# Design review: a minibinder against ZapA

The target was the cell division protein ZapA from Alphaproteobacteria.

Target sequence: MGSLTVKVNGRSYPIICGDGEESHLEYLAEFVDKKVLDLTESVGNASEGQLLLMACLLIADDLSQAYETIEKLRDGADGEGGAPAHDAWAEKLEAIAQKLESA

Starting binder sequence: SRRERLALAQEAYETAEEILKAPTIGVRYVRLGLRISKALDGVEGEPVRLAKAVFKENLRRFQRQLFGPNQ

Folding the sequences together gives this model.
């Protein structure tokens, strides 16, 4: 049985885990903390609950997009024809993000 | 190159300005804005400042949309 303390948005959470799980849980907590910190730079007067919910929604959207990508790869889908107009903005931002991250 | 990043920042700013015209902001656009803003860390220039400012406004709109002004 192992133990560690993780910190999210400046608050410490002591947790108990199985032996050998410490590094993975620390990685997961750090991942969550980074999402929360990205939010805190922009939002004002947010409660801890609001920040955590917003972080959860962003993580869930990432997961949703990952599932959509997996579906496209399984189907070999290269869409033909016009995309809906409002989806075009999301695709454009996605492309910009990928170019910035690979530069 | 810095020139390429400034051009991408300008393109991001222009796209985000169009999205801001919508009555509501979707979570996907907020997520992408945060991702782009982080990728532009350390890059100086007017397009970067403008893009980060609009993405920050999108995030604040999302917060208000979810919780209201006094949540």

All structures and effects on binding were computed with a model, not measured.

## Trial 1: Threonine in place of Leu59

With threonine in place of Leu59, on the binder's third helix, predicted binding was improved over the starting design. Leucine had lain against the target's Leu39, Ser42, Val43 and Met54, whereas threonine touched only Ser42. The benefit therefore came with less hydrophobic contact, suggesting that a small or polar side chain suited the space beside this serine. The replacement was carried forward in the running best.

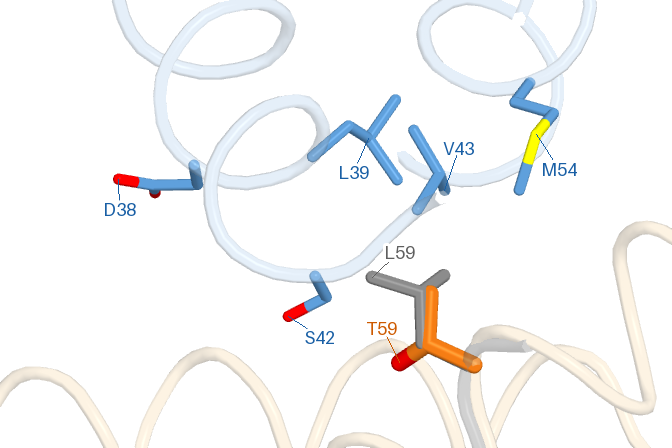
Threonine (orange) in place of the binder's Leu59 (gray), with target residues Asp38, Leu39, Ser42, Val43 and Met54 in blue. In every panel, a dashed line is a polar contact in that particular model; the text counts only contacts that most of the models share.

## Trial 2: Phenylalanine in place of Leu34

Phenylalanine in place of Leu34, on the binder's second helix, left predicted binding about the same. Leucine had touched the target's Leu39, and the larger ring also reached Asp38 and Leu58. The binder's Gln63 traded a hydrogen bond to the backbone of target Gly44 for one to Gln50. The wider contact brought no clear advantage, and the running best kept leucine.

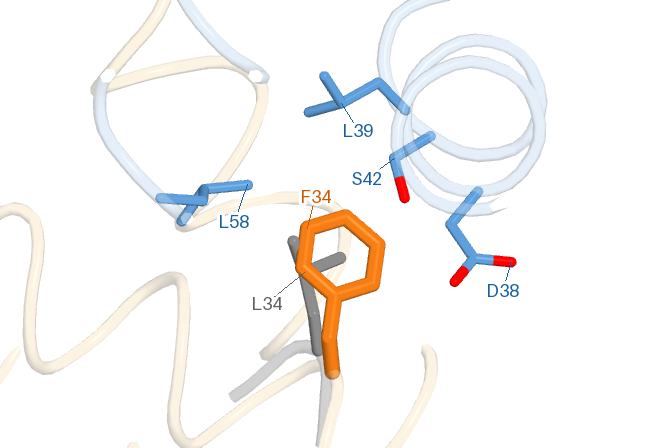
Phenylalanine in place of the binder's Leu34, near target Asp38, Leu39, Ser42 and Leu58.

## Trial 3: Arginine in place of Lys56

The binder's third helix received arginine in place of Lys56, and predicted binding was essentially unchanged. Both side chains are long and positively charged, and both rested against the target's Ser42. Arginine found no additional partner, which probably explained the neutral result. Lysine stayed.

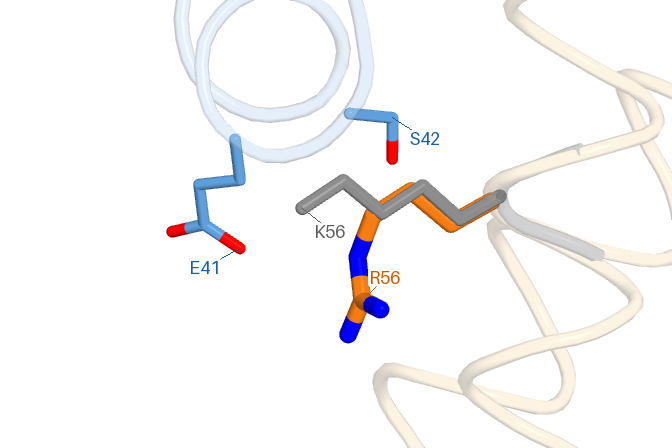
Arginine in place of the binder's Lys56, beside target Glu41 and Ser42.

## Trial 4: Methionine in place of Leu8

Methionine in place of Leu8, on the binder's first helix, made neither a better nor a poorer predicted binder. It kept leucine's contacts with target Lys99 and Leu100 but missed Ile96, and the binder's Arg35 no longer lay against target Glu101. A flexible hydrophobic side chain seemed an adequate substitute, but it was not adopted.

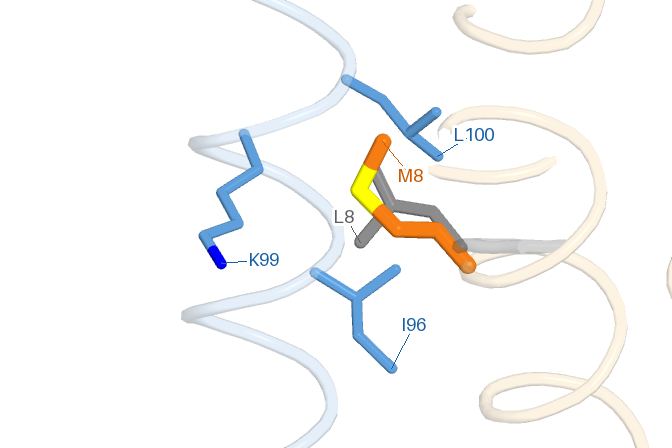
Methionine in place of the binder's Leu8, with target Ile96, Lys99 and Leu100.

## Trial 5: Alanine in place of Leu32

With alanine in place of Leu32, on the binder's second helix, the modelled interface deteriorated. Leucine had spanned the target's Ala90, Leu93 and Glu94, while alanine reached only Leu93. Nearby, the binder's Arg35 lost its salt bridge to target Glu94, and the binder's Arg28 switched its salt bridge from target Asp61 to Asp87. A methyl group was probably too short to fill the space against this target helix, and the replacement was dropped.

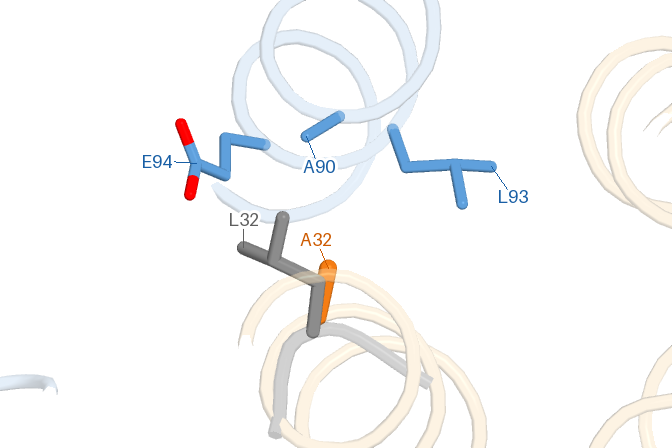
Alanine in place of the binder's Leu32, facing target Ala90, Leu93 and Glu94.

## Trial 6: Glutamine in place of Leu32

Glutamine in place of the binder's Leu32 gave predicted binding on a par with the running best. It lost contact with target Ala90 but still met Leu93 and Glu94, suggesting that reach mattered more here than a purely hydrophobic character. Salt bridges from binder Glu11 to target Lys92 and from binder Arg35 to target Glu94 disappeared, while binder Ile36 gained contact with target Leu100. Leucine was retained.

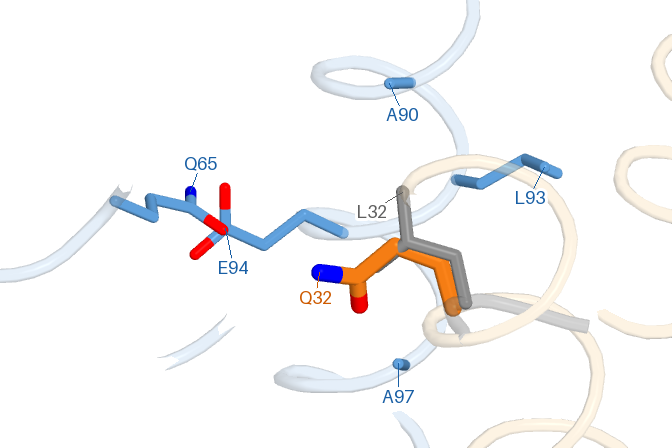
Glutamine in place of the binder's Leu32, among target Gln65, Ala90, Leu93, Glu94 and Ala97.

## Trial 7: Lysine in place of Glu11

Lysine in place of Glu11 reversed a charge on the binder's first helix, and predicted binding hardly moved. Glutamate had formed a salt bridge with the target's Lys92 and leaned on Ile96, whereas lysine only grazed Ile96. The ion pair apparently contributed little, as is common where water can compete for charged groups. The running best stood.

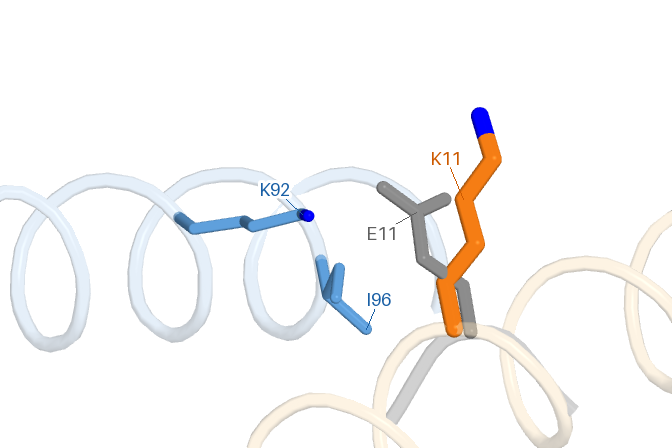
Lysine in place of the binder's Glu11, near target Lys92 and Ile96.

## Trial 8: Valine in place of Glu11

With valine in place of the binder's Glu11, predicted binding was effectively unchanged. This short hydrophobic side chain preserved the contact with target Ile96 but could not pair with Lys92. The result again suggested that the salt bridge was dispensable. Valine was not carried forward.

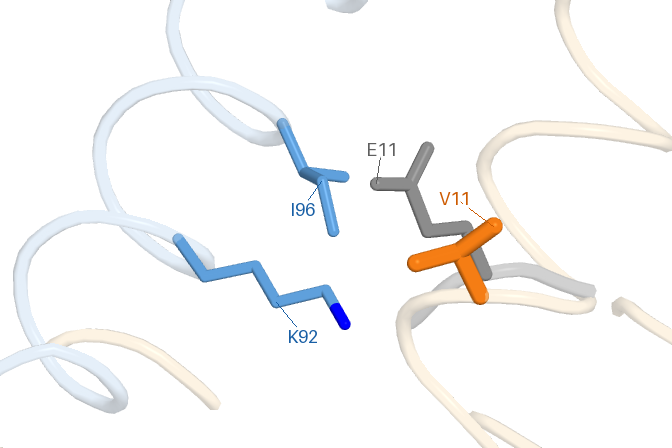
Valine in place of the binder's Glu11, with target Lys92 and Ile96.

## Trial 9: Asparagine in place of Ala12

Asparagine in place of Ala12, on the binder's first helix, produced a far poorer predicted binder. Alanine had sat against the target's Ile96. The variant could not be placed reliably on the target, so its contacts offered no explanation. One plausible reading was that a larger, polar amide fitted badly in a tight hydrophobic space. The running best kept alanine.

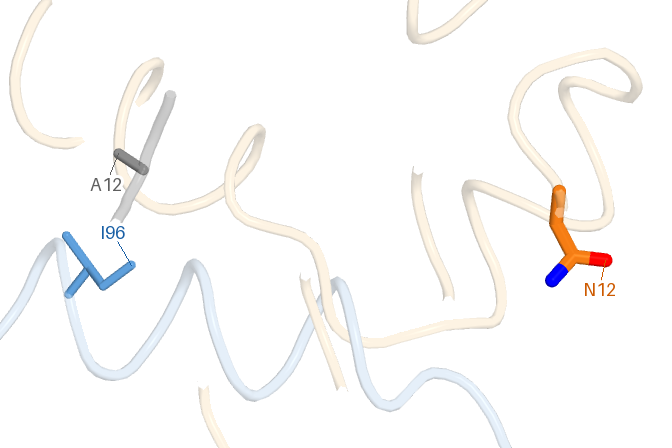
Asparagine in place of the binder's Ala12, overlaid on the earlier design's pose beside target Ile96.

## Trial 10: Arginine in place of Leu32

Arginine in place of the binder's Leu32 left the modelled interface about as good as before. It maintained leucine's contacts with target Ala90, Leu93 and Glu94, adding a salt bridge to Glu94 and hydrogen bonds to Gln65 and the Ala90 backbone. Like glutamine, it seemed long enough to fill the space that alanine had left. The cost of taking a charge out of water may have offset the new polar bonds. Leucine remained.

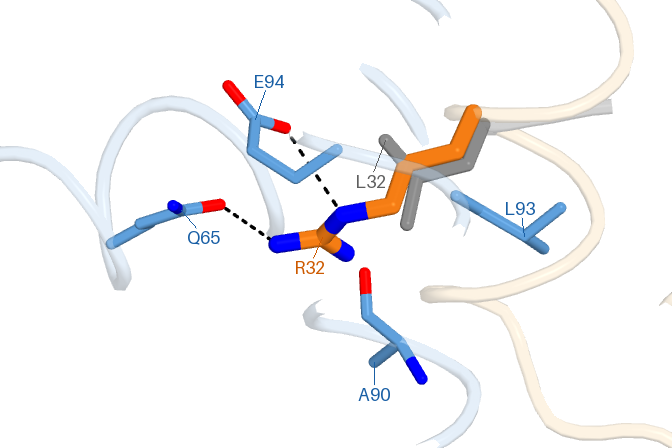
Arginine in place of the binder's Leu32, with target Gln65, Ala90, Leu93 and Glu94.

## Trial 11: Tryptophan in place of Phe55

On the binder's third helix, tryptophan in place of Phe55 made no appreciable difference to predicted binding. Either aromatic ring touched the target's Leu93, and the larger indole reached nothing new. There appeared to be room for the extra bulk but no use for it, and phenylalanine was kept.

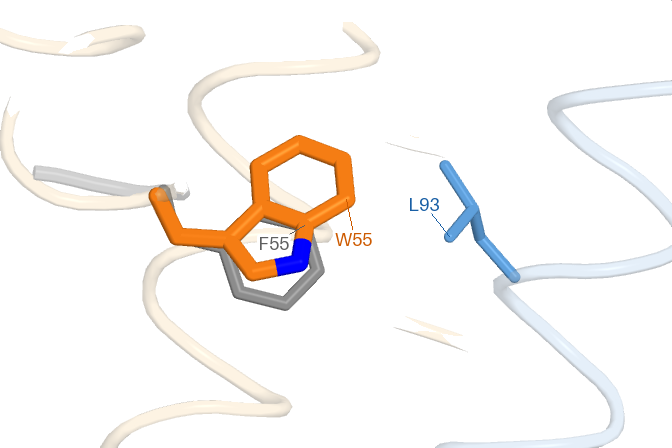
Tryptophan in place of the binder's Phe55, next to target Leu93.

## Trial 12: Isoleucine in place of Leu34

With isoleucine in place of the binder's Leu34, predicted binding stayed level. The side chain's contact shifted from target Leu39 to Asp38, which the binder's Lys38 now touched as well. As with phenylalanine, the exact partners of this position seemed to matter little. The replacement was set aside.

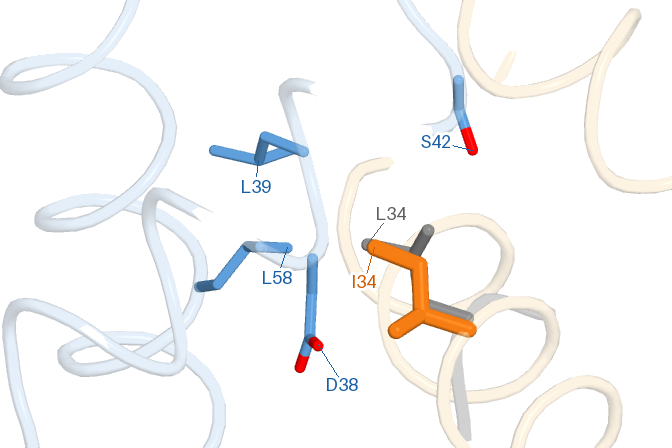
Isoleucine in place of the binder's Leu34, near target Asp38, Leu39, Ser42 and Leu58.

## Trial 13: Alanine in place of Glu11

Alanine in place of the binder's Glu11 yielded a comparable predicted binder. The salt bridge to target Lys92 was gone, and only a glancing contact with Ile96 remained. Together with lysine and valine, this implied that neither charge nor length was important at this position. Glutamate stayed in the running best.

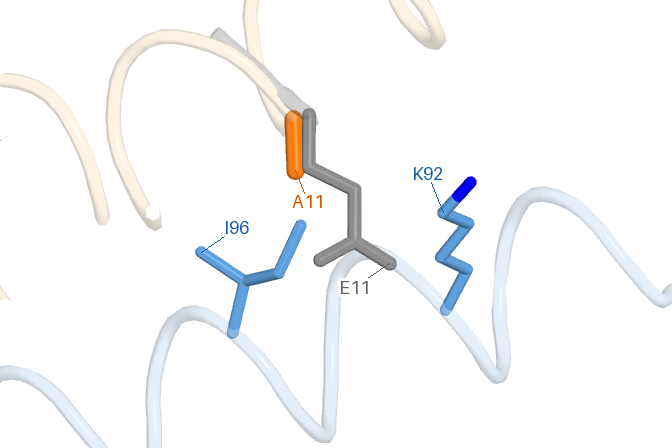
Alanine in place of the binder's Glu11, beside target Lys92 and Ile96.

## Trial 14: Asparagine in place of Tyr29

With asparagine in place of Tyr29, on the binder's second helix, the modelled interface improved. Tyrosine had hydrogen bonded to target Asp87 and lain across Asp87, Trp89 and Ala90. Asparagine kept that bond, added one to the Ala90 backbone and touched Leu93.

The binder's neighboring residues gained contacts too: Glu18 formed a hydrogen bond to target Trp89, Ala22 met the same residue, and Ile19 reached target Leu93, although Glu11 lost its salt bridge to target Lys92. The compact amide may have satisfied local polar groups while letting the binder settle around the tryptophan. This replacement joined Thr59 in the running best.

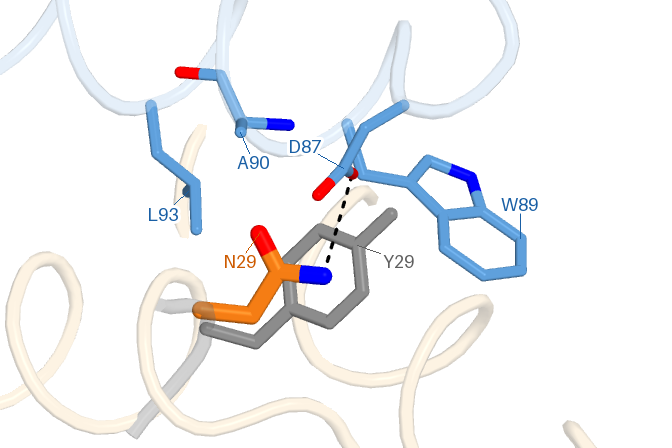
Asparagine in place of the binder's Tyr29, with target Asp87, Trp89, Ala90 and Leu93.

## Trial 15: Isoleucine in place of Thr15

Isoleucine in place of Thr15, on the binder's first helix, roughly matched the new running best in predicted binding. Both residues contacted target Trp89, Lys92 and Leu93. The hydrogen bond from binder Glu18 to Trp89 was lost, as was the contact of binder Ile19 with Leu93, possibly cancelling any benefit from a more hydrophobic side chain. Threonine was retained.

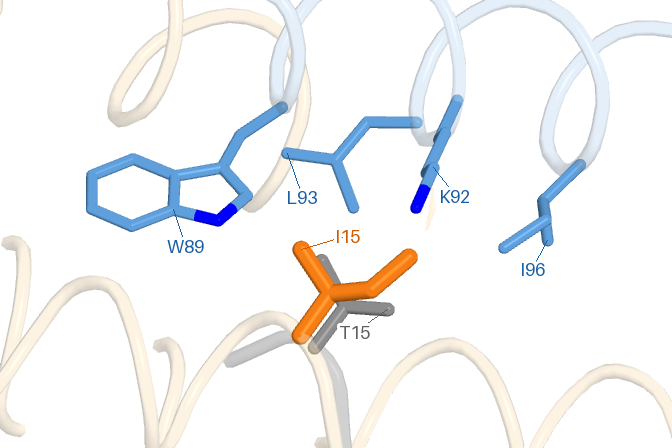
Isoleucine in place of the binder's Thr15, facing target Trp89, Lys92, Leu93 and Ile96.

## Trial 16: Leucine in place of Ala39

The binder's second helix took leucine in place of Ala39, and predicted binding was neither stronger nor weaker. Alanine had touched target Leu100, and leucine extended to Ala97 and Glu101 as well. Meanwhile the binder's Arg35 stopped resting on Glu101, so the added bulk may have partly traded one contact for another. The running best kept alanine.

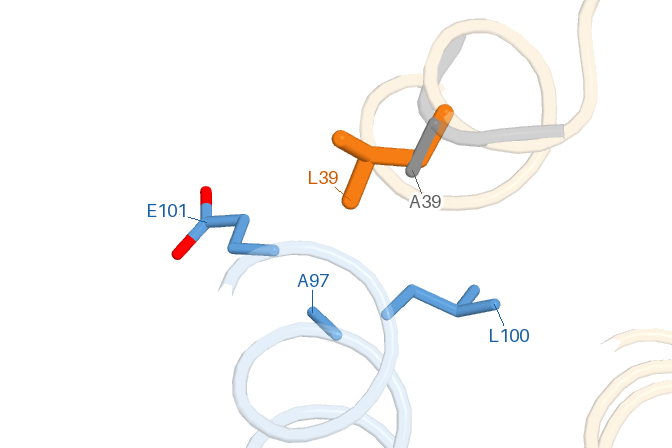
Leucine in place of the binder's Ala39, with target Ala97, Leu100 and Glu101.

## Trial 17: Methionine in place of Leu66

Methionine in place of Leu66, on the binder's third helix, left predicted binding much as it was. Leucine had met target Leu57, while the longer methionine also reached Leu53 and Met54. Its chemistry suited this hydrophobic patch, and the contacts did not explain the lack of a gain. It was not adopted.

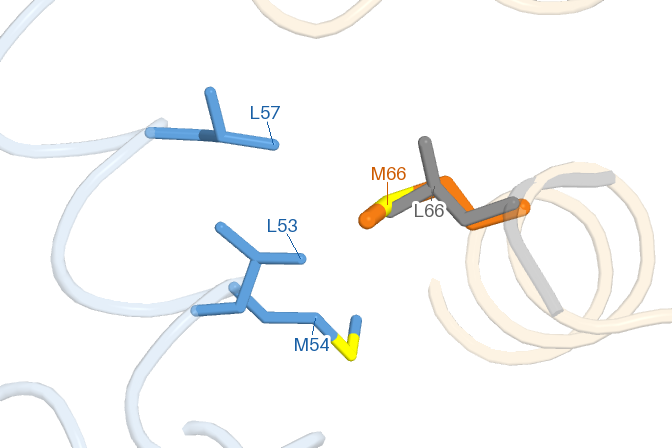
Methionine in place of the binder's Leu66, beside target Leu53, Met54 and Leu57.

## Trial 18: Tryptophan in place of Thr59

With tryptophan in place of the binder's Thr59, predicted binding was weaker. The ring gave up threonine's contact with target Ser42 and lay against Leu39, Val43 and Met54, while binder Val27 lost contact with target Leu58. Both leucine and tryptophan had thus reached this hydrophobic patch and fared worse than threonine, suggesting that bulk here hindered the fit of the surrounding helices. Threonine stayed.

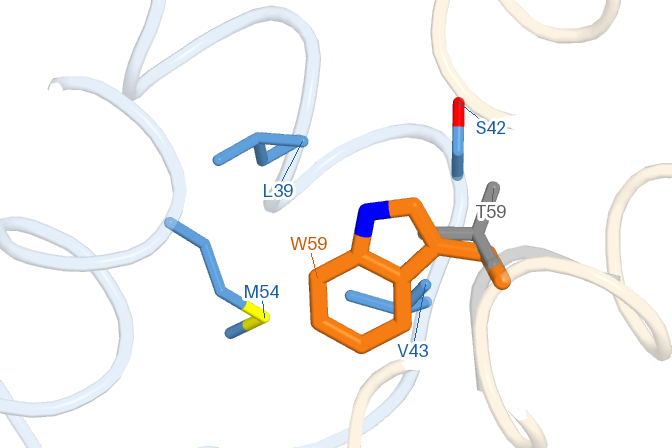
Tryptophan in place of the binder's Thr59, among target Leu39, Ser42, Val43 and Met54.

## Trial 19: Threonine in place of Leu34

Threonine in place of the binder's Leu34 had little effect on predicted binding. In the running best, leucine only brushed target Asp38, Leu39, Ser42 and Leu58, whereas threonine settled against Asp38. Aromatic, aliphatic and small polar residues had all performed alike here, as might be expected of a peripheral position. The replacement was not kept.

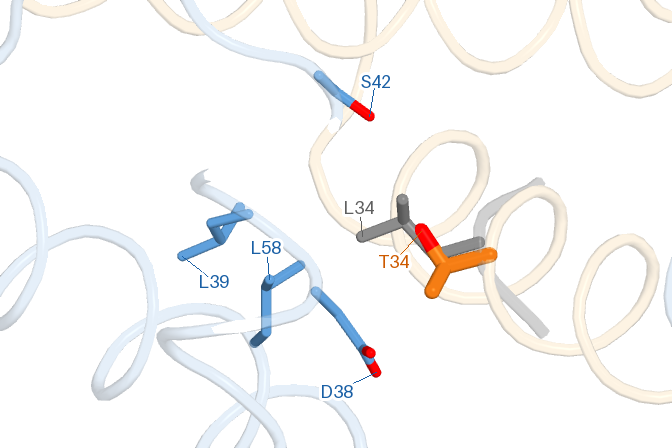
Threonine in place of the binder's Leu34, near target Asp38, Leu39, Ser42 and Leu58.

## The final design and what the predictions favor

The overall best design carried threonine in place of Leu59 and asparagine in place of Tyr29. It was a better predicted binder than the starting design, and its interface was modelled with confidence.

Final binder sequence: SRRERLALAQEAYETAEEILKAPTIGVRNVRLGLRISKALDGVEGEPVRLAKAVFKENTRRFQRQLFGPNQ

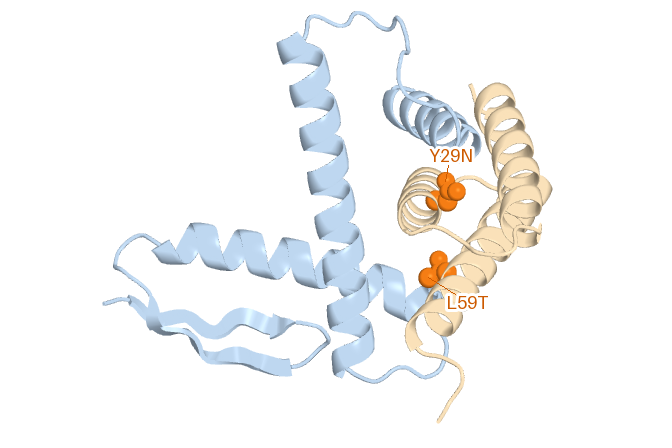
The whole final complex, with the target in pale blue, the binder in pale orange and the binder's Asn29 and Thr59 side chains as orange spheres.

The modelled interface rested on two target surfaces. Along the target's C-terminal helix, Trp89, Leu93, Ile96 and Leu100 were covered by mostly hydrophobic binder residues, including Leu8, Ala12, Thr15, Ile19, Leu32, Ile36 and Leu40. The target's Leu53, Met54, Leu57 and Leu58 met the binder's Val27, Phe62, Leu66 and Phe67. Alongside, the binder's Arg28, Arg31 and Arg35 paired with acidic target residues. Many of these binder positions were never varied, so their importance was inferred from contacts alone.

On the binder, the predictions favored compact polar side chains at positions 29 and 59: asparagine to hydrogen bond with target Asp87 and the Ala90 backbone, and threonine beside target Ser42. Position 32 appeared to need enough length to reach both Leu93 and Glu94 of the target, which leucine, glutamine and arginine all had. Binder positions 11 and 34 tolerated varied chemistry, and extra contacts at 39 and 66 brought no clear gain. The predictions argued against bulky hydrophobic residues at 59, against shortening 32 to alanine and, most strongly, against asparagine at 12, where a small alanine fitted against the target's Ile96.